# Mutating a nanobody against TfaS

The target is the putative protein TfaS from Gammaproteobacteria, or possibly one domain of it. The binder, a nanobody, sits on a mostly helical site that combines hydrophobic side chains with polar and acidic ones.

Target sequence: MILDRHITSRGYVCMRPATIAPLTPYDKWDGEKWVTDTEAQHSVAVDAAEAQRQSLIDTAMASISLIQLKLQAGRKLMQAETSRLNTVLDYIDAVTATDTSTAPDVIWPELPEE

Starting nanobody: QGQLVESGGGLVQPGGSLRLSCADAGDTSGALVQAWYRQAPGKERELVARILFTGATNYADFVKGRFTISRDNAKSTLYLQMNSLKPEDTAMYYCARVSLDRSTDELNEYWGQGTRVTVSA

Co-folded model of the target and the binder:
């Protein structure tokens, strides 16, 4: 198959780069052409989404670090602290429940600012 | 409701071991802190060990590595493994849970009825 920059009305497929180099990091040479390993591509996307899940949880937990210290010490929380803790825990539950099998098209919950 | 029931207490010789259990029939999904307290005759109730929802633990100084708090969330059960028991560990042992009420944003404390531990020579 040869695609020429001079003869296609839609544009060009650069055959030389496609023949010599893969189009994506997940392409494999099958002996005749580059083909995309969609299982590898999806697996990497899922891994990235699960890393994002952990990052979101870690950030949310860090945002309540003082509240955690008070609980560990047996200190009483203020009402505002209890409300914030509830909000952060609800967010973590939603992030935990988010389906990552649809990666890279994952929609993450957002943590309320206040 | 949300009853906590301790078990595993009894009479043991110094140096012995006991494992206390606290079955929690309540909704533990909102639990922030789970703890063991003890009260010896004529003394005030005192913390023995605490475990947070994060898994972080805190022990009273007198424990000195002899006791271990743990939990099994699937069974809604809190444990206290007590090793190298001493006569001064003789007390009523209580489990407690501090939970976040998600509907009111209030912290609620729940207590068991206690299990007796006697350590005598």
């Amino acid at each position: 198959m040869i695609l020429d920059r001079h003869i296609t009305s839609r544009g060009y497929v650069c055959m030389r780069p496609a023949t010599i180099a893969p189009l994506t990091p997940y392409d494999k040479w099958d002996g005749e052409k580059w083909v995309t390993d969609t299982e590898a591509q999806h697996s990497v996307a899922v891994d990235a989404a699960e890393a994002q899940r952990q990052s979101l949880i870690d950030t949310a937990m860090a945002s309540i670090s003082l509240i955690q210290l008070k609980l560990q010490a047996g200190r009483k929380l203020m009402q505002a602290e209890t409300s914030r803790l509830n909000t952060v825990l609800d967010y973590i539950d939603a992030v935990t429940a988010t389906d990552t099998s649809t990666a890279p098209d994952v929609i993450w919950p957002e943590l309320p600012e206040e | 409701q949300g009853q906590l029931v301790e078990s595993g207490g009894g009479l043991v010789q110094p140096g012995g071991s006991l494992r206390l259990s606290c079955a929690d029939a309540g909704d533990t999904s909102g639990a922030l802190v789970q703890a063991w307290y003890r009260q010896a005759p004529g003394k005030e109730r005192e913390l023995v060990a605490r475990i947070l929802f994060t898994g972080a633990t805190n022990y009273a100084d007198f424990v000195k590595g002899r006791f271990t708090i743990s939990r099994d969330n699937a069974k809604s059960t809190l444990y206290l493994q007590m090793n190298s028991l001493k006569p001064e560990d003789t007390a009523m042992y209580y489990c407690a849970r501090v939970s976040l009420d998600r509907s009111t944003d209030e912290l609620n404390e729940y207590w068991g009825q206690g299990t007796r531990v006697t350590v005598s020579a």

All structures and outcomes here are computed predictions that no experiment has verified. Residues are numbered sequentially along each chain, without an antibody numbering scheme.

At the start, the nanobody's CDR1 and CDR2 loops cover target Met61, Leu71, Gln72, Leu85 and Leu89, while CDR3 lies along the stretch from target Leu77 to Asp93. Each trial mutates the running best nanobody and is compared with it.

## Trial 1: L32Y

Leu32 in CDR1 rests against target Leu71 and Leu85. With tyrosine there, the design ranks lower. No reliable pose emerges, but the larger, more polar ring probably fits poorly against these leucines.

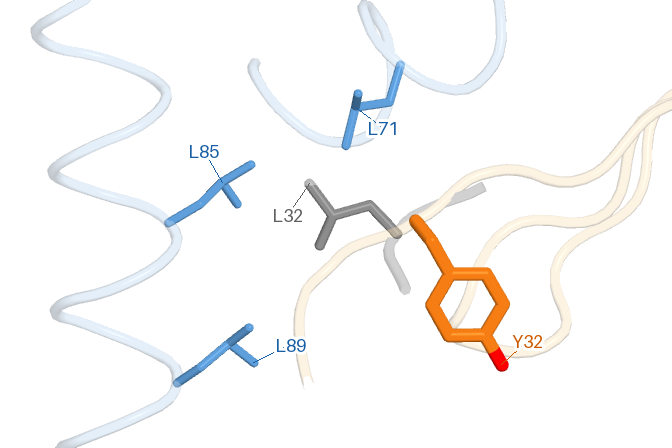
L32Y near target Leu71, Leu85 and Leu89, with the old side chain gray, the new one orange and target residues blue. Dashes in these pictures mark polar contacts in a single prediction; the discussion ignores those that don't recur across predictions.

## Trial 2: F53T + L107S

Phe53 in CDR2 touches target Met61 and Leu89, and Leu107 in CDR3 touches target Leu77 and Thr82. Predicted affinity decreases sharply, and the pose is uncertain. Both replacements are small and polar, so lost hydrophobic packing is a likely cause, though either could be responsible.

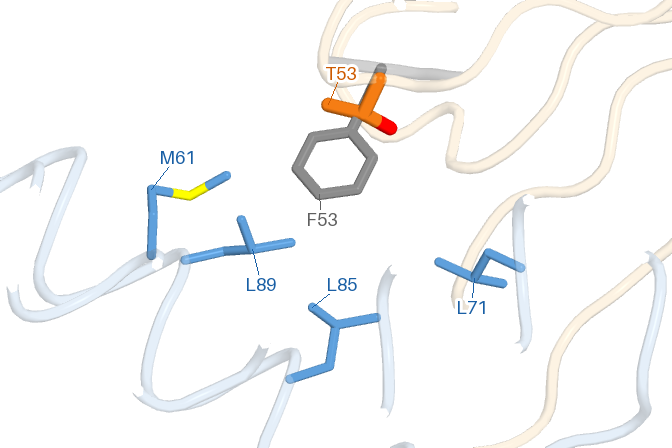
F53T overlaid on the earlier pose, with target Met61, Leu71, Leu85 and Leu89.

## Trial 3: R50Y

Arg50 in CDR2 hydrogen-bonds to the backbone of target Gln72. The mutation is predicted to destabilize the complex greatly, leaving no dependable pose. A rigid tyrosine may be unable to reach the backbone as the flexible arginine does.

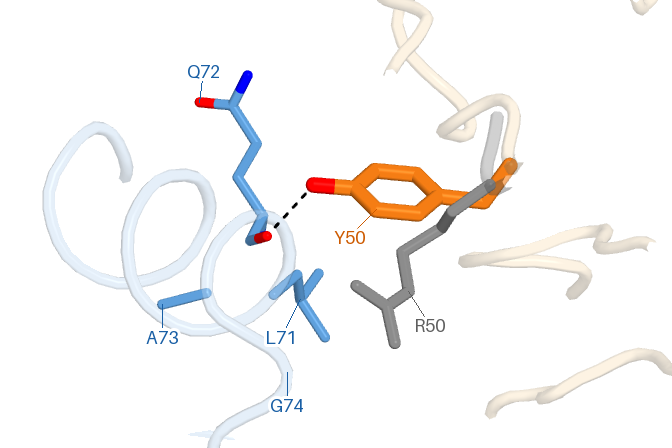
R50Y beside target Leu71, Gln72, Ala73 and Gly74.

## Trial 4: D101S + L107D

In CDR3, Asp101 has no consistent target contact, while Leu107 lies against target Leu77 and Thr82. The modelled interface improves, and both mutations enter the running best.

The backbone of Ser101 hydrogen-bonds to target Asn86, replacing a backbone bond from nanobody Arg102. Asp107 forms a salt bridge with target Lys76, and nanobody Leu100 gains contact with target Thr82. Moving a negative charge to where it has a partner may help, but neither mutation is tested alone.

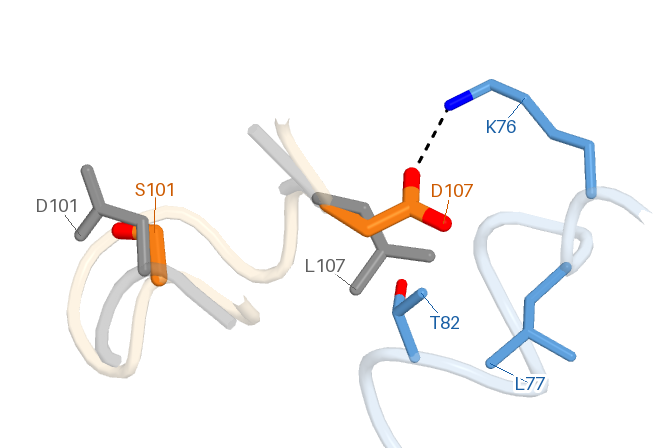
D101S + L107D with target Lys76, Leu77 and Thr82.

## Trial 5: T54Q + R102Y

Thr54 in CDR2 grazes target Met61 and Gln68, and Arg102 in CDR3 forms a salt bridge with target Asp90. This variant ranks far lower and cannot be placed reliably. Losing the charge pair is a plausible cause, although the longer Gln54 could contribute.

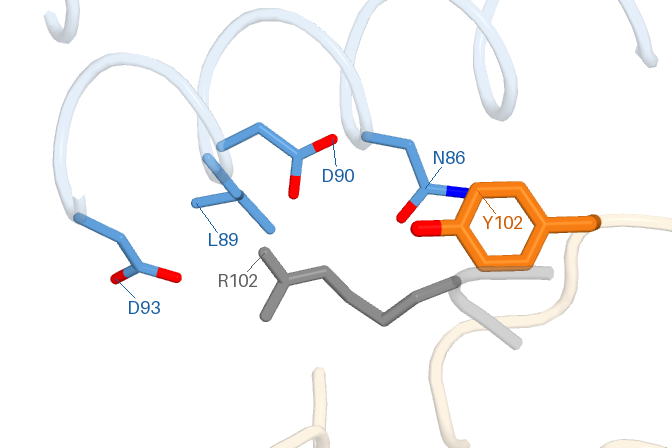
R102Y overlaid on the earlier pose, with target Asn86, Leu89, Asp90 and Asp93.

## Trial 6: S103E

Ser103 in CDR3 makes no lasting contact with the target. Predicted affinity is essentially unchanged, so the running best keeps serine. Glutamate finds no partner either, which suggests that this position faces solvent.

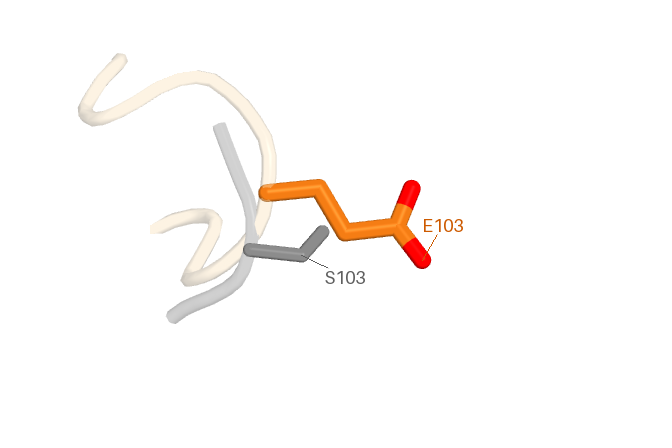
S103E, with no target residue close enough to draw.

## Trial 7: D105S + D107L

Asp105 in CDR3 makes backbone hydrogen bonds with target Gln79 and Thr82 and further hydrogen bonds to target Ser83 and Asn86. Asp107 pairs with target Lys76. The variant ranks about level with the running best and is not kept.

Ser105 retains the bonds to target Thr82 and Asn86, while Leu107 trades the salt bridge for packing against target Leu77 and Thr82. Elsewhere, backbone bonds appear at nanobody Thr57 and Arg102, while its Phe53 and Leu100 lose some packing. The gains and losses may cancel.

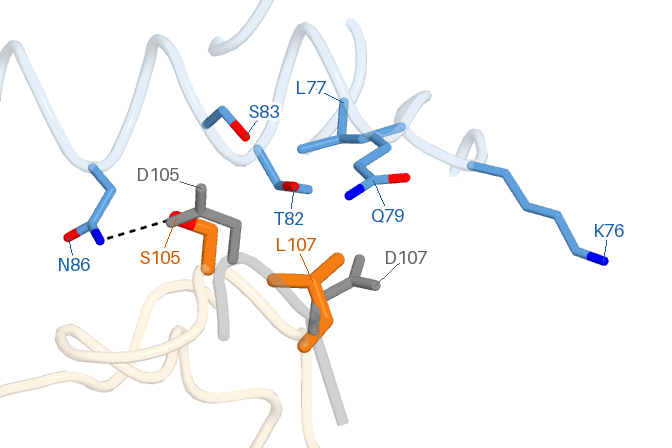
D105S + D107L with target Lys76, Leu77, Gln79, Thr82, Ser83 and Asn86.

## Trial 8: V33M + T57L

Val33 in CDR1 sits against target Leu71, and Thr57 in CDR2 only brushes target Gln72. The pair is expected to reduce affinity greatly, and the pose becomes unclear. Both side chains grow, so crowding at either position is possible.

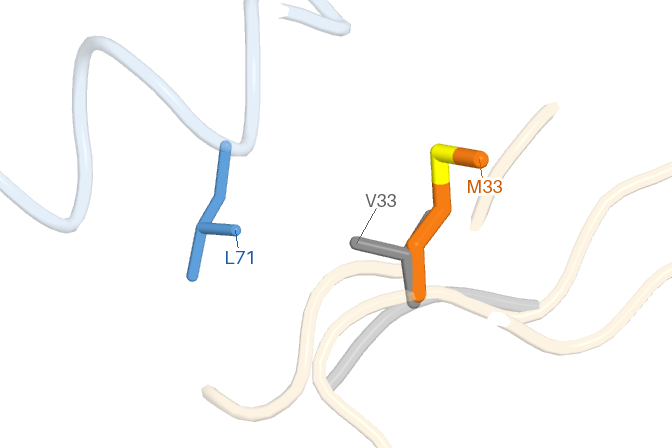
V33M overlaid on the earlier pose, with target Leu71.

## Trial 9: N108E

Asn108 in CDR3 has no regular partner on the target. The modelled interface deteriorates. Glu108 also makes no stable contact, but nanobody Ser101 loses its backbone bond to target Asn86. The effect seems indirect, perhaps a shift in an already acidic loop.

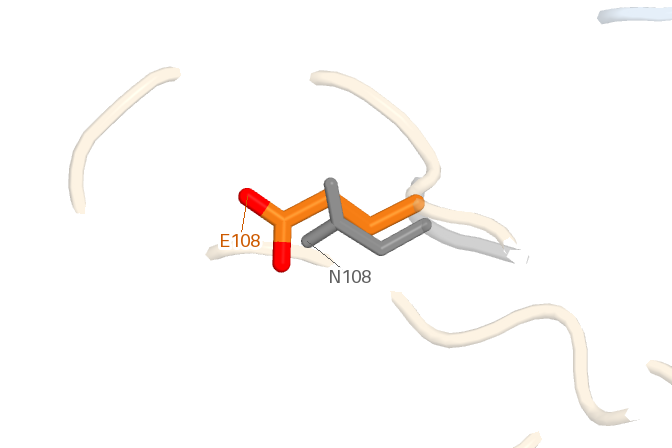
N108E, with no target residue within drawing range.

## Trial 10: R50S + D105Y

Arg50 bonds to the backbone of target Gln72, and Asp105 to target Gln79, Thr82, Ser83 and Asn86. Replacing both brings a steep decrease in predicted affinity, with no trustworthy pose. Serine may be too short and tyrosine too bulky to keep those bonds, but their effects cannot be separated.

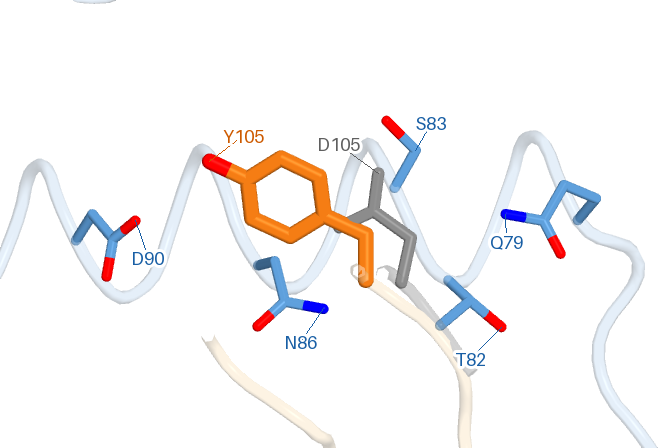
D105Y with target Gln79, Thr82, Ser83, Asn86 and Asp90.

## Trial 11: V33K + F53M

Val33 contacts target Leu71, and in the running best Phe53 contacts target Met61 and Leu71. The design ranks far lower, and its placement is uncertain. A charge beside a hydrophobic surface could be costly, as could losing the aromatic ring.

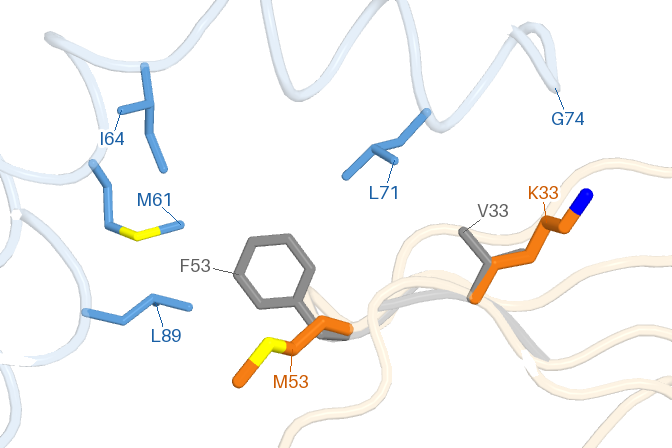
V33K + F53M overlaid on the earlier pose, with target Met61, Ile64, Leu71, Gly74 and Leu89.

## Trial 12: L52N

Leu52 in CDR2 nestles against target Leu71 and Gln72. Asparagine is predicted to destabilize the complex severely, and no clear pose remains. The two side chains are similar in size, which points to lost hydrophobic character as the likely problem.

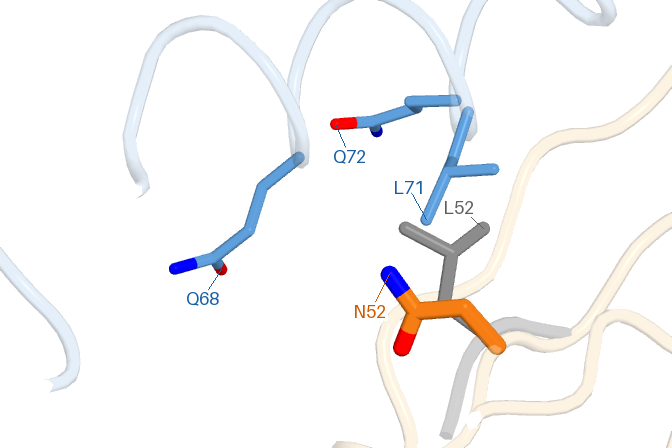
L52N overlaid on the earlier pose, with target Gln68, Leu71 and Gln72.

## Trial 13: R102N

Arg102, the salt-bridge partner of target Asp90, now changes alone. The modelled interface deteriorates greatly, leaving the pose in doubt. Asparagine can form hydrogen bonds, but it presumably lacks the reach and charge that this acidic patch favors.

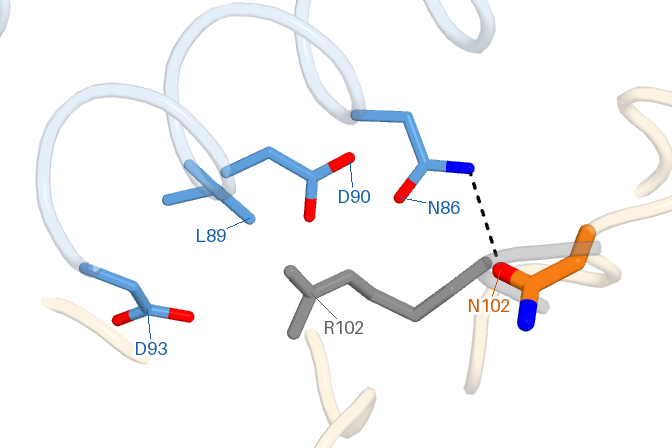
R102N with target Asn86, Leu89, Asp90 and Asp93.

## Trial 14: R102V

The same arginine, paired with target Asp90, becomes a compact, hydrophobic valine. A large reduction in affinity is expected, again without a reliable pose. Tyrosine, asparagine and valine differ in shape and polarity but are all uncharged, so the missing positive charge is the simplest explanation.

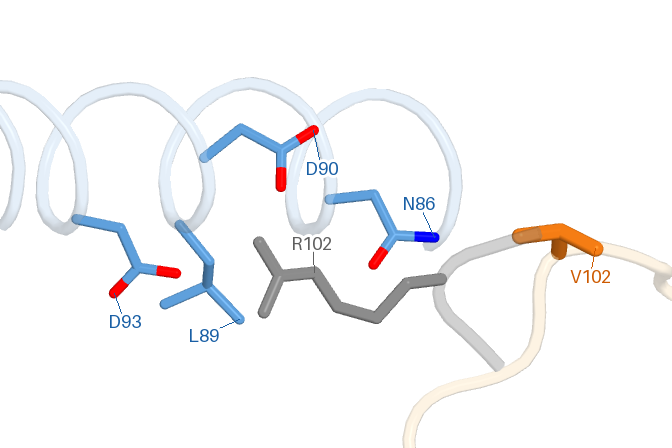
R102V overlaid on the earlier pose, with target Asn86, Leu89, Asp90 and Asp93.

## Trial 15: D105G

Asp105 bonds to target Gln79, Thr82, Ser83 and Asn86. With glycine, the design ranks far lower and has no well-defined placement. Serine is tolerated here alongside D107L, so a small hydrogen-bonding side chain may matter more than charge. Glycine offers none and may also loosen the loop.

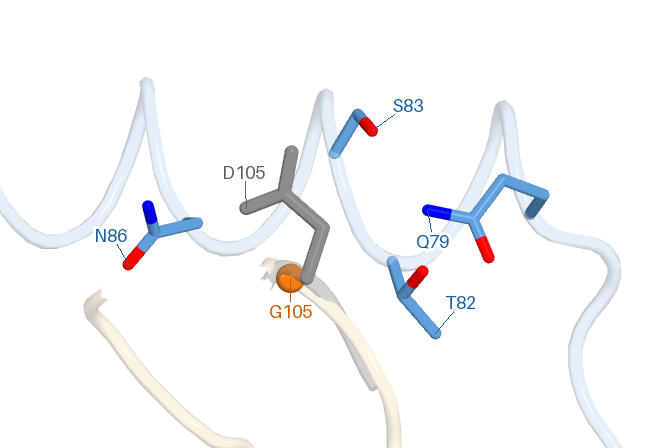
D105G with target Gln79, Thr82, Ser83 and Asn86.

## Trial 16: N58Y + L100Q

Asn58 in CDR2 lightly touches target Gln72, while Leu100 in CDR3 lies across target Thr82, Leu85 and Asn86. Predicted affinity decreases steeply, and the pose is unresolved. Making the well-packed leucine polar is the likelier cause, though the bulky Tyr58 cannot be excluded.

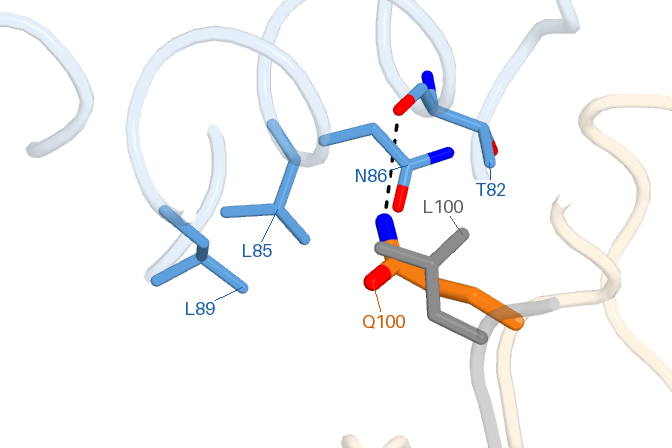
L100Q with target Thr82, Leu85, Asn86 and Leu89.

## Trial 17: G30R

Gly30 in CDR1 has no side chain and no persistent target contact. The mutation is expected to enhance affinity greatly, and it joins the running best.

Arg30 forms salt bridges with target Asp90 and Asp93, hydrogen-bonds to target Asn86 and lies against target Leu89. Nanobody Arg102 gives up its bridge to target Asp90. Arginine probably suits this spot because its long stem can cover the leucine while its charged tip reaches the aspartates.

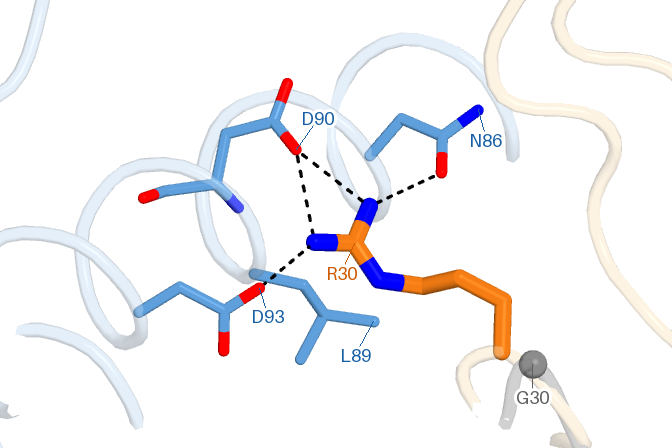
G30R with target Asn86, Leu89, Asp90 and Asp93.

## The final design: G30R + D101S + L107D

The overall best ranks far higher than the starting nanobody, and its interface is predicted with moderate confidence.

Final sequence: QGQLVESGGGLVQPGGSLRLSCADAGDTSRALVQAWYRQAPGKERELVARILFTGATNYADFVKGRFTISRDNAKSTLYLQMNSLKPEDTAMYYCARVSLSRSTDEDNEYWGQGTRVTVSA

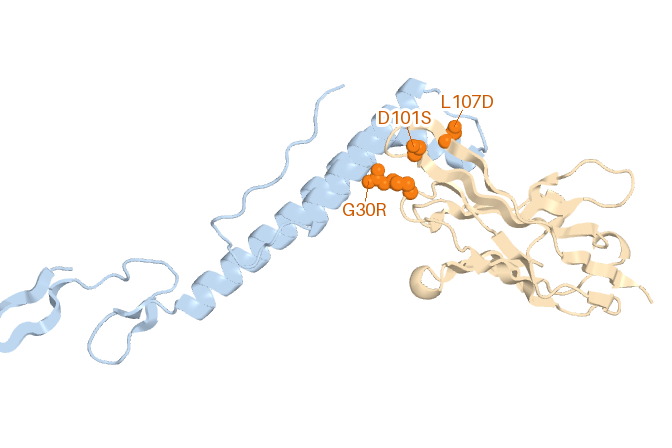
The whole final complex, with the target pale blue, the nanobody pale orange and the side chains changed by G30R + D101S + L107D as orange spheres.

## What this target wants from a binder

The predictions favor hydrophobic cover for target Met61, Leu71 and Leu85, supplied by nanobody Leu32, Val33, Leu52, Phe53 and Leu100. Beside that patch, they favor keeping nanobody Arg50, which reaches the backbone of target Gln72.

At target Asp90 and Asp93, they favor a long, positively charged side chain, best supplied by nanobody Arg30. Whether nanobody Arg102 still matters once Arg30 is present is untested.

Around target Thr82, Ser83 and Asn86, they favor a small hydrogen-bonding side chain at nanobody position 105, together with the Ser101 and Asp107 pair. Position 107 seems less strict: leucine is tolerated alongside D105S, and in the final model Asp107 rests against target Thr82 without a clear salt bridge.

The predictions argue against tyrosine at nanobody positions 32 and 50, asparagine at 52, glycine at 105 and glutamate at 108. They also disfavor leaving the target's acidic patch without a positive partner. Substitutions at nanobody positions 33, 53 and 100 look risky too, although that evidence comes only from paired mutations.